The target is an accessory gland protein from Pancrustacea: MIKTASPSDDLPIGTDKQGNIVLKIQAKPGAKVNGITGMDSEGVGVQISAPPVEGEANSELVKYIASVLGLRKSDVSLDRGSRSRQKTLVVTGSCITKEDVLNKLKMEIDRN

The starting binder is a 90-residue minibinder: QYKVPAKYKSPKDRVWYAKSQLFEYVEYIENYLSSEGGTLASLFNVIGKKQLRSFIRFAEDVIKNNRDLISDEDVKEMIFDISYLKRILQ

The two are predicted to dock like this:
Amino acid sequence: MIKTASPSDDLPIGTDKQGNIVLKIQAKPGAKVNGITGMDSEGVGVQISAPPVEGEANSELVKYIASVLGLRKSDVSLDRGSRSRQKTLVVTGSCITKEDVLNKLKMEIDRN
Amino acid sequence: QYKVPAKYKSPKDRVWYAKSQLFEYVEYIENYLSSEGGTLASLFNVIGKKQLRSFIRFAEDVIKNNRDLISDEDVKEMIFDISYLKRILQ
């Protein structure tokens, strides 16, 4: 592969000090169905069908991303130390790699 | 009154939650009302007037009780969002 994954250095996927995968998310409420709308250095665009009542949109976001990655809901958590407009999800577990995450997100984008 | 998820217990978490939820409410409502068939009546079937009023009181209380944890810029943004939501409820 001649073209490296250098865009992946600018992609919204990183690793924390514990080795957990970290995702930058740009959540967009008000959609009729959940979906991943795109991905760039500013975040993974995610549309969420849940209303913003009592944290339902945050819960649906975590549930949806876990499902896309083939993980349990307990493997994905919302990091509340990030900017409120850009959400950060932390993926824990040794069974998935950043490349697996990238590929699964790309597959979901193609299904939308 | 307004139910805050248990994981948002600390003052910093409650500030973050209030900011995040204000943004989400405003974005949701704007998108909903811009869509075909979106009306205030149908919107309130989805999010509930009572729940929105309770959230507004919660957000105002968060600002009042945690002002020292919130930048001037963030307070202005939160107040703007609260004002929008109050107008929607009229």

The site is mostly loops. On the target, it spans the stretch from Ala27 to Lys32, a proline-containing run from Ser49 to Gly55, the helical Ala57 and Asn58, and a largely basic region between Leu78 and Lys87. Every structure and outcome here comes from computation, and no binding has been measured. The starting design, which has no reliable pose on the target, is the current lead as we begin.

## Round 1

What happens with methionine in place of Trp16 and leucine in place of Tyr25?

Result: Predicted affinity falls. Both substitutions trade an aromatic ring in the binder's first helix for a smaller nonpolar group, but neither design docks convincingly, so contacts cannot explain the drop.

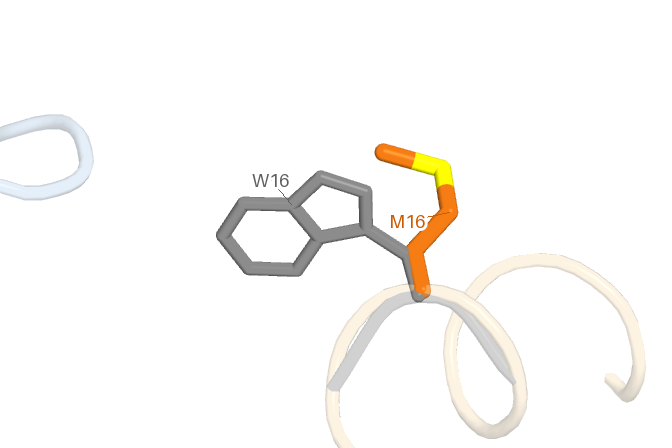
Methionine in place of Trp16, with the old binder overlaid on the new pose and no target residue near enough to draw; close-ups show old side chains in gray, new ones in orange and target residues in blue. Here and below, any dashes link polar atoms that lie close in one sampled model; the text goes by what most predictions agree on, which may be fewer bonds.

## Round 2

What about leucine in place of Lys3, in a loop, and serine in place of Val46, in the second helix?

Result: The pair is predicted to be harmless, though no help. The pose remains uncertain, and the starting design stays the current lead.

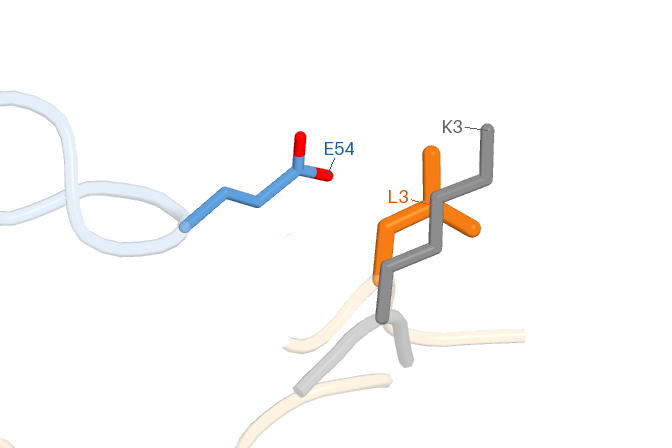
Leucine in place of Lys3, with the target's Glu54.

## Round 3

How does the binder fare with phenylalanine in place of Asp13, leucine in place of Phe23, asparagine in place of Glu24 and leucine in place of Ile47?

Result: The predicted effect is negative. The first helix loses two acids, but with no dependable pose we cannot tie that to the outcome.

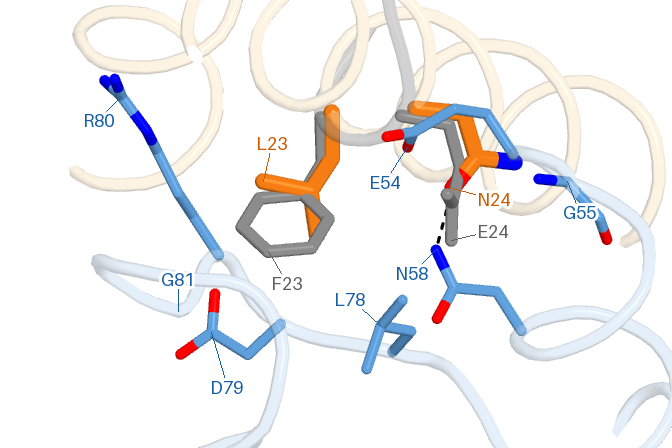
Asparagine in place of Glu24 and leucine in place of Phe23, with the old binder overlaid on the new pose and target residues including Asn58, Leu78 and Arg80.

## Round 4

Suppose the first helix has tryptophan in place of Tyr25 and alanine in place of Tyr28. What follows?

Result: Predicted affinity is lower. One ring grows and another disappears, and the binder still finds no settled position from which to read a cause.

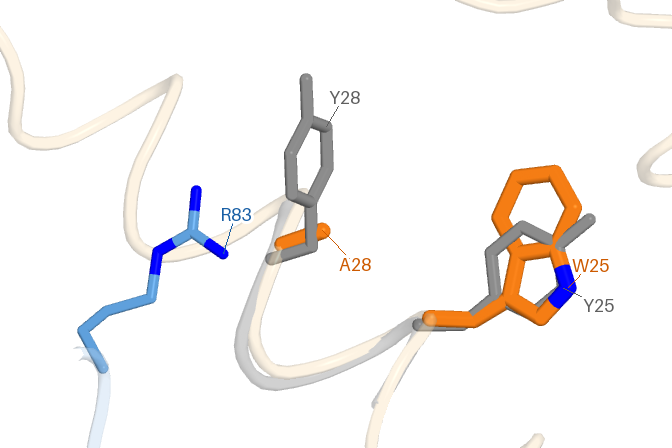
Alanine in place of Tyr28 and tryptophan in place of Tyr25, with the old binder overlaid on the new pose and the target's Arg83.

## Round 5

What comes of arginine in place of Lys3, glutamate in place of Gln21, lysine in place of Ser35 and isoleucine in place of Val46?

Result: The set is predicted to diminish binding. Again there are no trustworthy contacts to interpret.

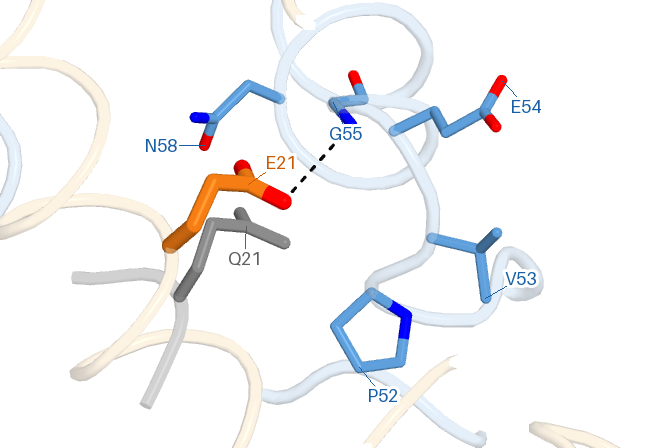
Glutamate in place of Gln21, with the target's Pro52 to Gly55 and Asn58.

## Round 6

What do tryptophan in place of Phe23 and arginine in place of Ser35 do?

Result: Predicted affinity rises, and this becomes the current lead. A credible pose now appears. In the first helix, Trp23 rests against the target's Pro29 and Arg85, and a broad indole ring suits both proline and arginine's flat charged group. From a loop, Arg35 hydrogen-bonds to the backbone of the target's Gly30 and Ala31 and lies along Lys32. Either substitution, or both, could be responsible.

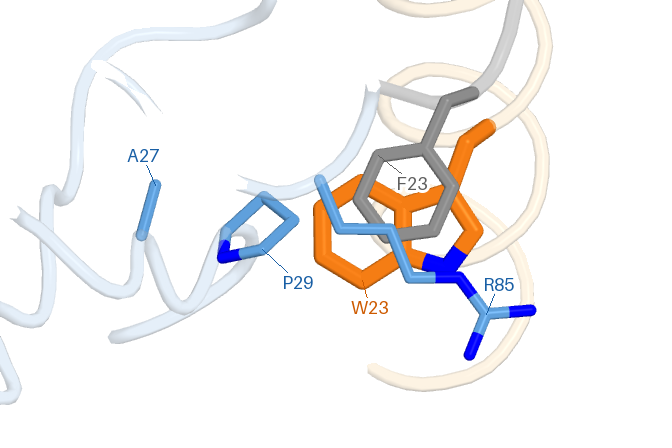
Tryptophan in place of Phe23, with the target's Ala27, Pro29 and Arg85.

## Round 7

Where do we end up with glutamate in place of Lys7, isoleucine in place of Val46, arginine in place of Ser54 and tyrosine in place of Asp61?

Result: These substitutions are predicted to be harmful. In the current lead, Lys7 hydrogen-bonds to the backbone of the target's Leu78 and Val46 sits against Pro51, while binder positions 54 and 61 make no lasting contact. The variant has no reliable pose, and no single culprit can be named.

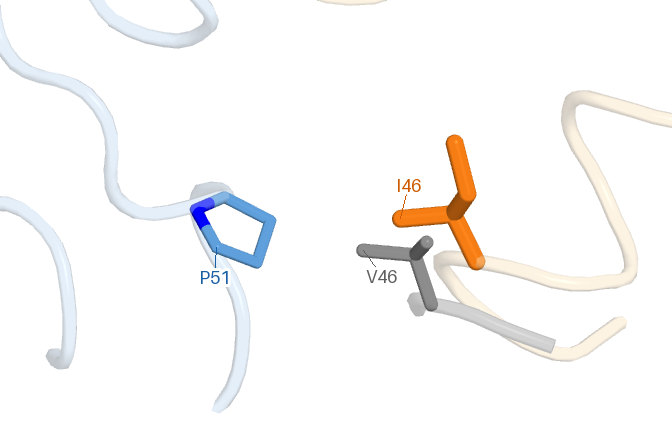
Isoleucine in place of Val46, with the target's Pro51.

## Round 8

And with arginine in place of Lys3, glutamine in place of Glu24 and isoleucine in place of Val46?

Result: Predicted affinity falls, and the pose becomes uncertain. Glu24 forms a salt bridge with the target's Lys87, which neutral glutamine cannot reproduce. Leaving that lysine unpaired may be the cost, though the other substitutions are not ruled out.

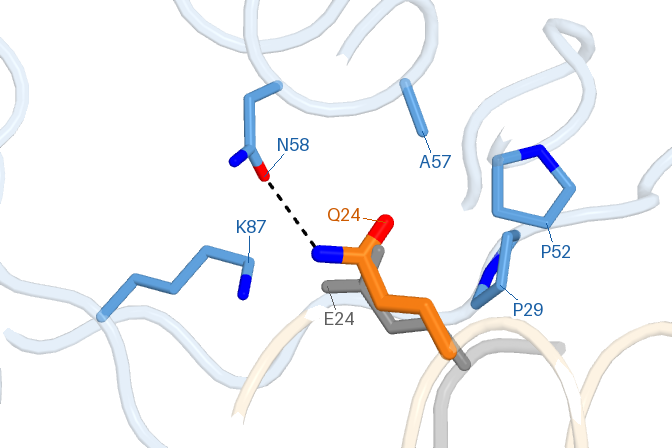
Glutamine in place of Glu24, with target residues including Pro29, Asn58 and Lys87.

## Round 9

What is the effect of glutamate in place of Lys12, glutamate in place of Gln21, histidine in place of Asn31 and valine in place of Ile47?

Result: The predicted effect is negative, with no convincing pose left. In the current lead, Gln21 and Asn31 hydrogen-bond to the target backbone at Pro52 and Pro29 respectively, Ile47 leans on Val53, and Lys12 only grazes Arg80. Glutamate cannot donate a hydrogen bond as glutamine does, histidine is bulkier than asparagine, and valine has less reach than isoleucine. Any of these might matter.

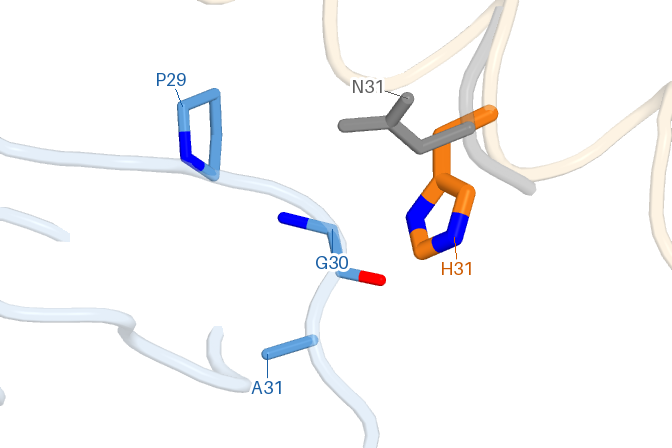
Histidine in place of Asn31, with the target's Pro29, Gly30 and Ala31.

## Round 10

Consider glutamate in place of Trp23, arginine in place of Glu24, isoleucine in place of Tyr25 and tyrosine in place of Gln51. How does the design respond?

Result: Predicted affinity is far lower, and the binder no longer docks reliably. All four original residues touch the target: Trp23 at Pro29 and Arg85, Glu24 at Lys87, Tyr25 at Pro52 and Gln51 at Val53. Stripping two rings from prolines while facing a lysine with a positive charge plausibly compounds the damage.

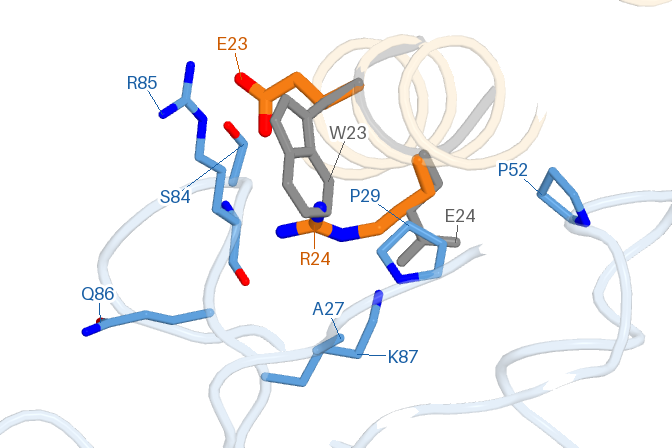
Arginine in place of Glu24 and glutamate in place of Trp23, overlaid on the earlier pose, with target residues including Pro29, Arg85 and Lys87.

## Round 11

What follows from arginine in place of Lys3, glutamate in place of Lys7, aspartate in place of Ser20 and leucine in place of Ile79?

Result: The set is predicted to boost binding, and all of it passes into the current lead. Ser20 had contacted the target's Ser84, whereas Asp20 hydrogen-bonds to Asn58 and forms a salt bridge with Lys87. Arg3 now lies against the target's Glu54, and Glu7 makes a backbone hydrogen bond to Arg80, replacing the link to Leu78. Leu79 has no steady contact.

Elsewhere, the binder's Tyr8 and Asp13 settle against Arg80 and Tyr17 bonds to the backbone of Gly55, while Trp16 leaves Ser84 and Gln21 loses its bond to Pro52. Arg3 and Glu7 have each appeared in losing sets, so Asp20 is an appealing explanation, though it is never tested alone.

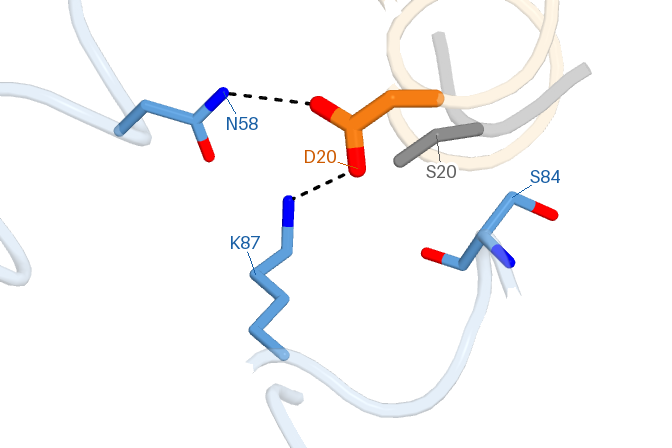
Aspartate in place of Ser20, with the target's Asn58, Ser84 and Lys87.

## Round 12

How about valine in place of Tyr8, histidine in place of Lys19 and lysine in place of Arg35?

Result: Predicted affinity falls sharply, and confidence in the pose goes with it. In the current lead, Tyr8 lies on the target's Arg80, Lys19 touches Ser84, and Arg35 bonds to the backbone of Gly30 despite the like charge of Lys32 nearby. Lysine keeps the charge but lacks arginine's broad hydrogen-bonding group, and valine offers no ring. Both are plausible costs, inseparable here from the histidine.

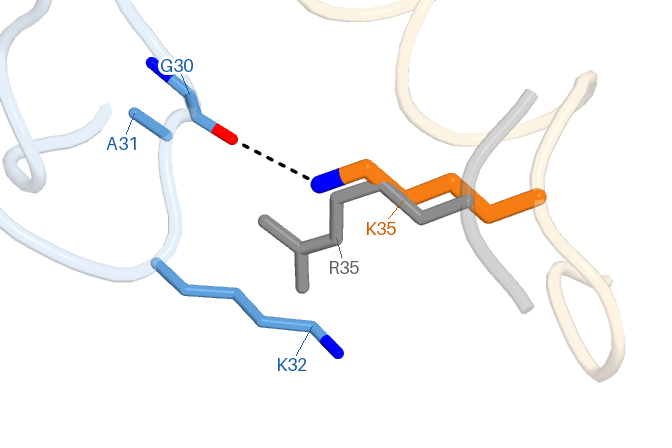
Lysine in place of Arg35, with the target's Gly30, Ala31 and Lys32.

## Round 13

What happens with methionine in place of Glu24 and lysine in place of Ser34?

Result: Predicted affinity is higher, and both join the current lead. The salt bridge from position 24 to the target's Lys87 gives way to packing against Pro29, Ala57 and Lys87. Binder position 34 makes no steady contact before or after.

Asparagine, glutamine and arginine at position 24 all belonged to losing sets, but they are polar and were tried without Asp20. With Asp20 available to pair with Lys87, a flexible nonpolar chain may make better use of this spot.

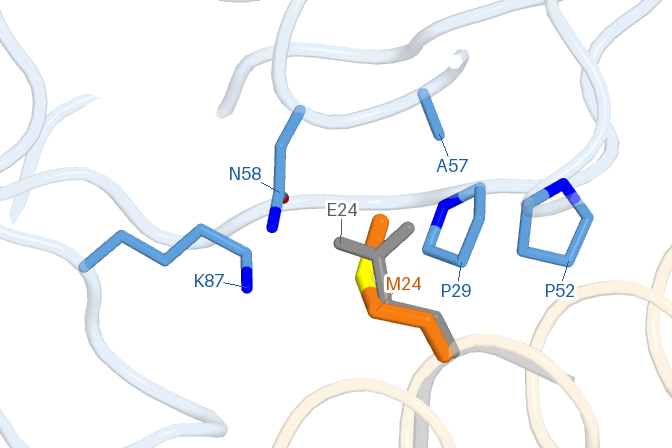
Methionine in place of Glu24, with target residues including Pro29, Ala57 and Lys87.

## Round 14

What do we get from glutamine in place of Glu7 and glutamine in place of Tyr32?

Result: The pair is predicted to be harmful. Position 7 only brushes the target's Arg80 either way, although glutamine gives up a complementary charge. Gln32 gains a hydrogen bond to the backbone of Gly30, which Tyr32 hardly reached. Meanwhile the binder's Trp23, Asn31 and Gln51 lose their packing on Pro29, Gly30 and Val53 respectively. The new bond apparently fails to offset what is lost.

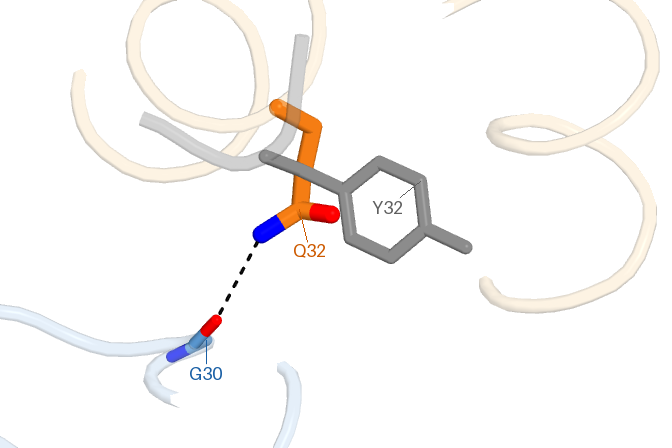
Glutamine in place of Tyr32, with the target's Gly30.

## Round 15

How does the design fare with phenylalanine in place of Tyr17, methionine in place of Glu27 and threonine in place of Gln51?

Result: The predicted effect is positive, and this becomes the current lead. Phe17 packs against the target's Gly55, where tyrosine had bonded to the backbone. Met27 keeps the contact with Pro29 but removes a charge from beside that nonpolar ring, which may be favorable. Thr51 gives up a hydrogen bond to the target's Glu54 and scarcely reaches Val53. The binder's Arg3 and Pro5 gain packing on Glu54, while Trp23 slips off Pro29. With such mixed changes, the contacts only partly explain the gain.

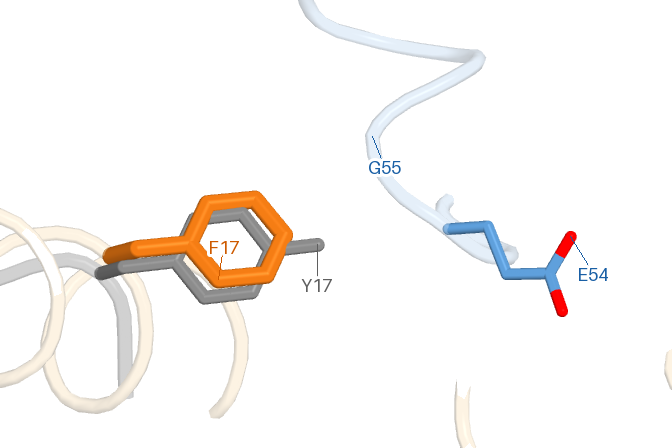
Phenylalanine in place of Tyr17, with the target's Glu54 and Gly55.

## Round 16

What comes of glutamate in place of Ala41, isoleucine in place of Val46 and serine in place of Asp61?

Result: Predicted affinity is about the same, so the current lead stands. Ile46 meets the target's Pro51 just as valine does, and binder positions 41 and 61 have no lasting contact. Arg35 no longer sits close to the charge of the target's Lys32, with no evident benefit. Isoleucine appeared here in three losing sets, yet seems tolerated in this design.

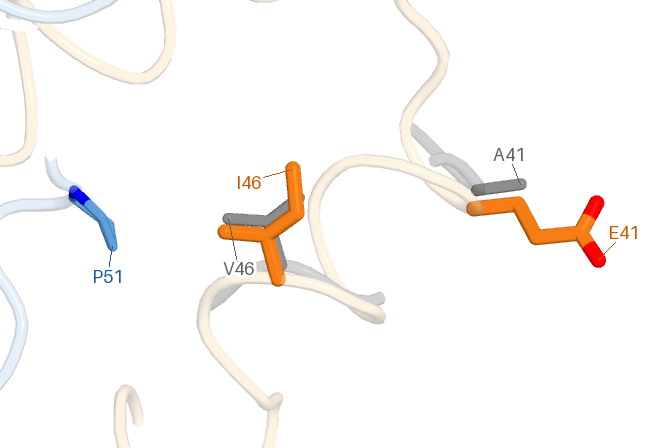
Isoleucine in place of Val46 and glutamate in place of Ala41, with the target's Pro51.

## The final design

The best design overall comes from round 15: QYRVPAEYKSPKDRVWFAKDQLWMYVMYIENYLKREGGTLASLFNVIGKKTLRSFIRFAEDVIKNNRDLISDEDVKEMLFDISYLKRILQ

It carries the substitutions of rounds 6, 11, 13 and 15. Its modelled interface is confident, and its predicted affinity is far higher than at the start.

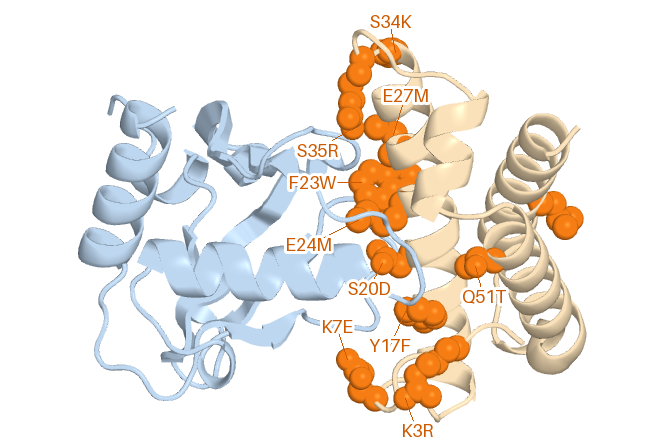
The final complex, with the target in pale blue, the binder in pale orange and side chains that differ from the start as orange spheres.

What does this target want? The predictions favor a first helix that covers its prolines and glycines with nonpolar and aromatic side chains: Met24, Met27 and Tyr28 on Pro29, Tyr25 and Tyr28 on Pro52, and Phe17 on Gly55. From the second helix, valine or isoleucine at position 46 meets the target's Pro51, and Ile47 meets Val53. The binder's Tyr2, Arg3 and Pro5 gather around the target's Glu54.

For the target's basic residues, the predictions favor acids and rings. The binder's Asp20 pairs with Lys87, Asp13 with Arg80 and Asp81 with Arg85, while Tyr8 and Trp16 lie against Arg80 and Trp23 against Arg85. The exposed target backbone at Pro29 and Gly30 suits hydrogen-bond donors, here Asn31 and Arg35.

Because substitutions always come in groups, the cautions are inferences. The predictions argue against leaving the target's Lys87 without an acidic partner, facing it with a positive charge, removing the rings at binder positions 8, 23 and 25, or assuming that lysine can stand in for Arg35.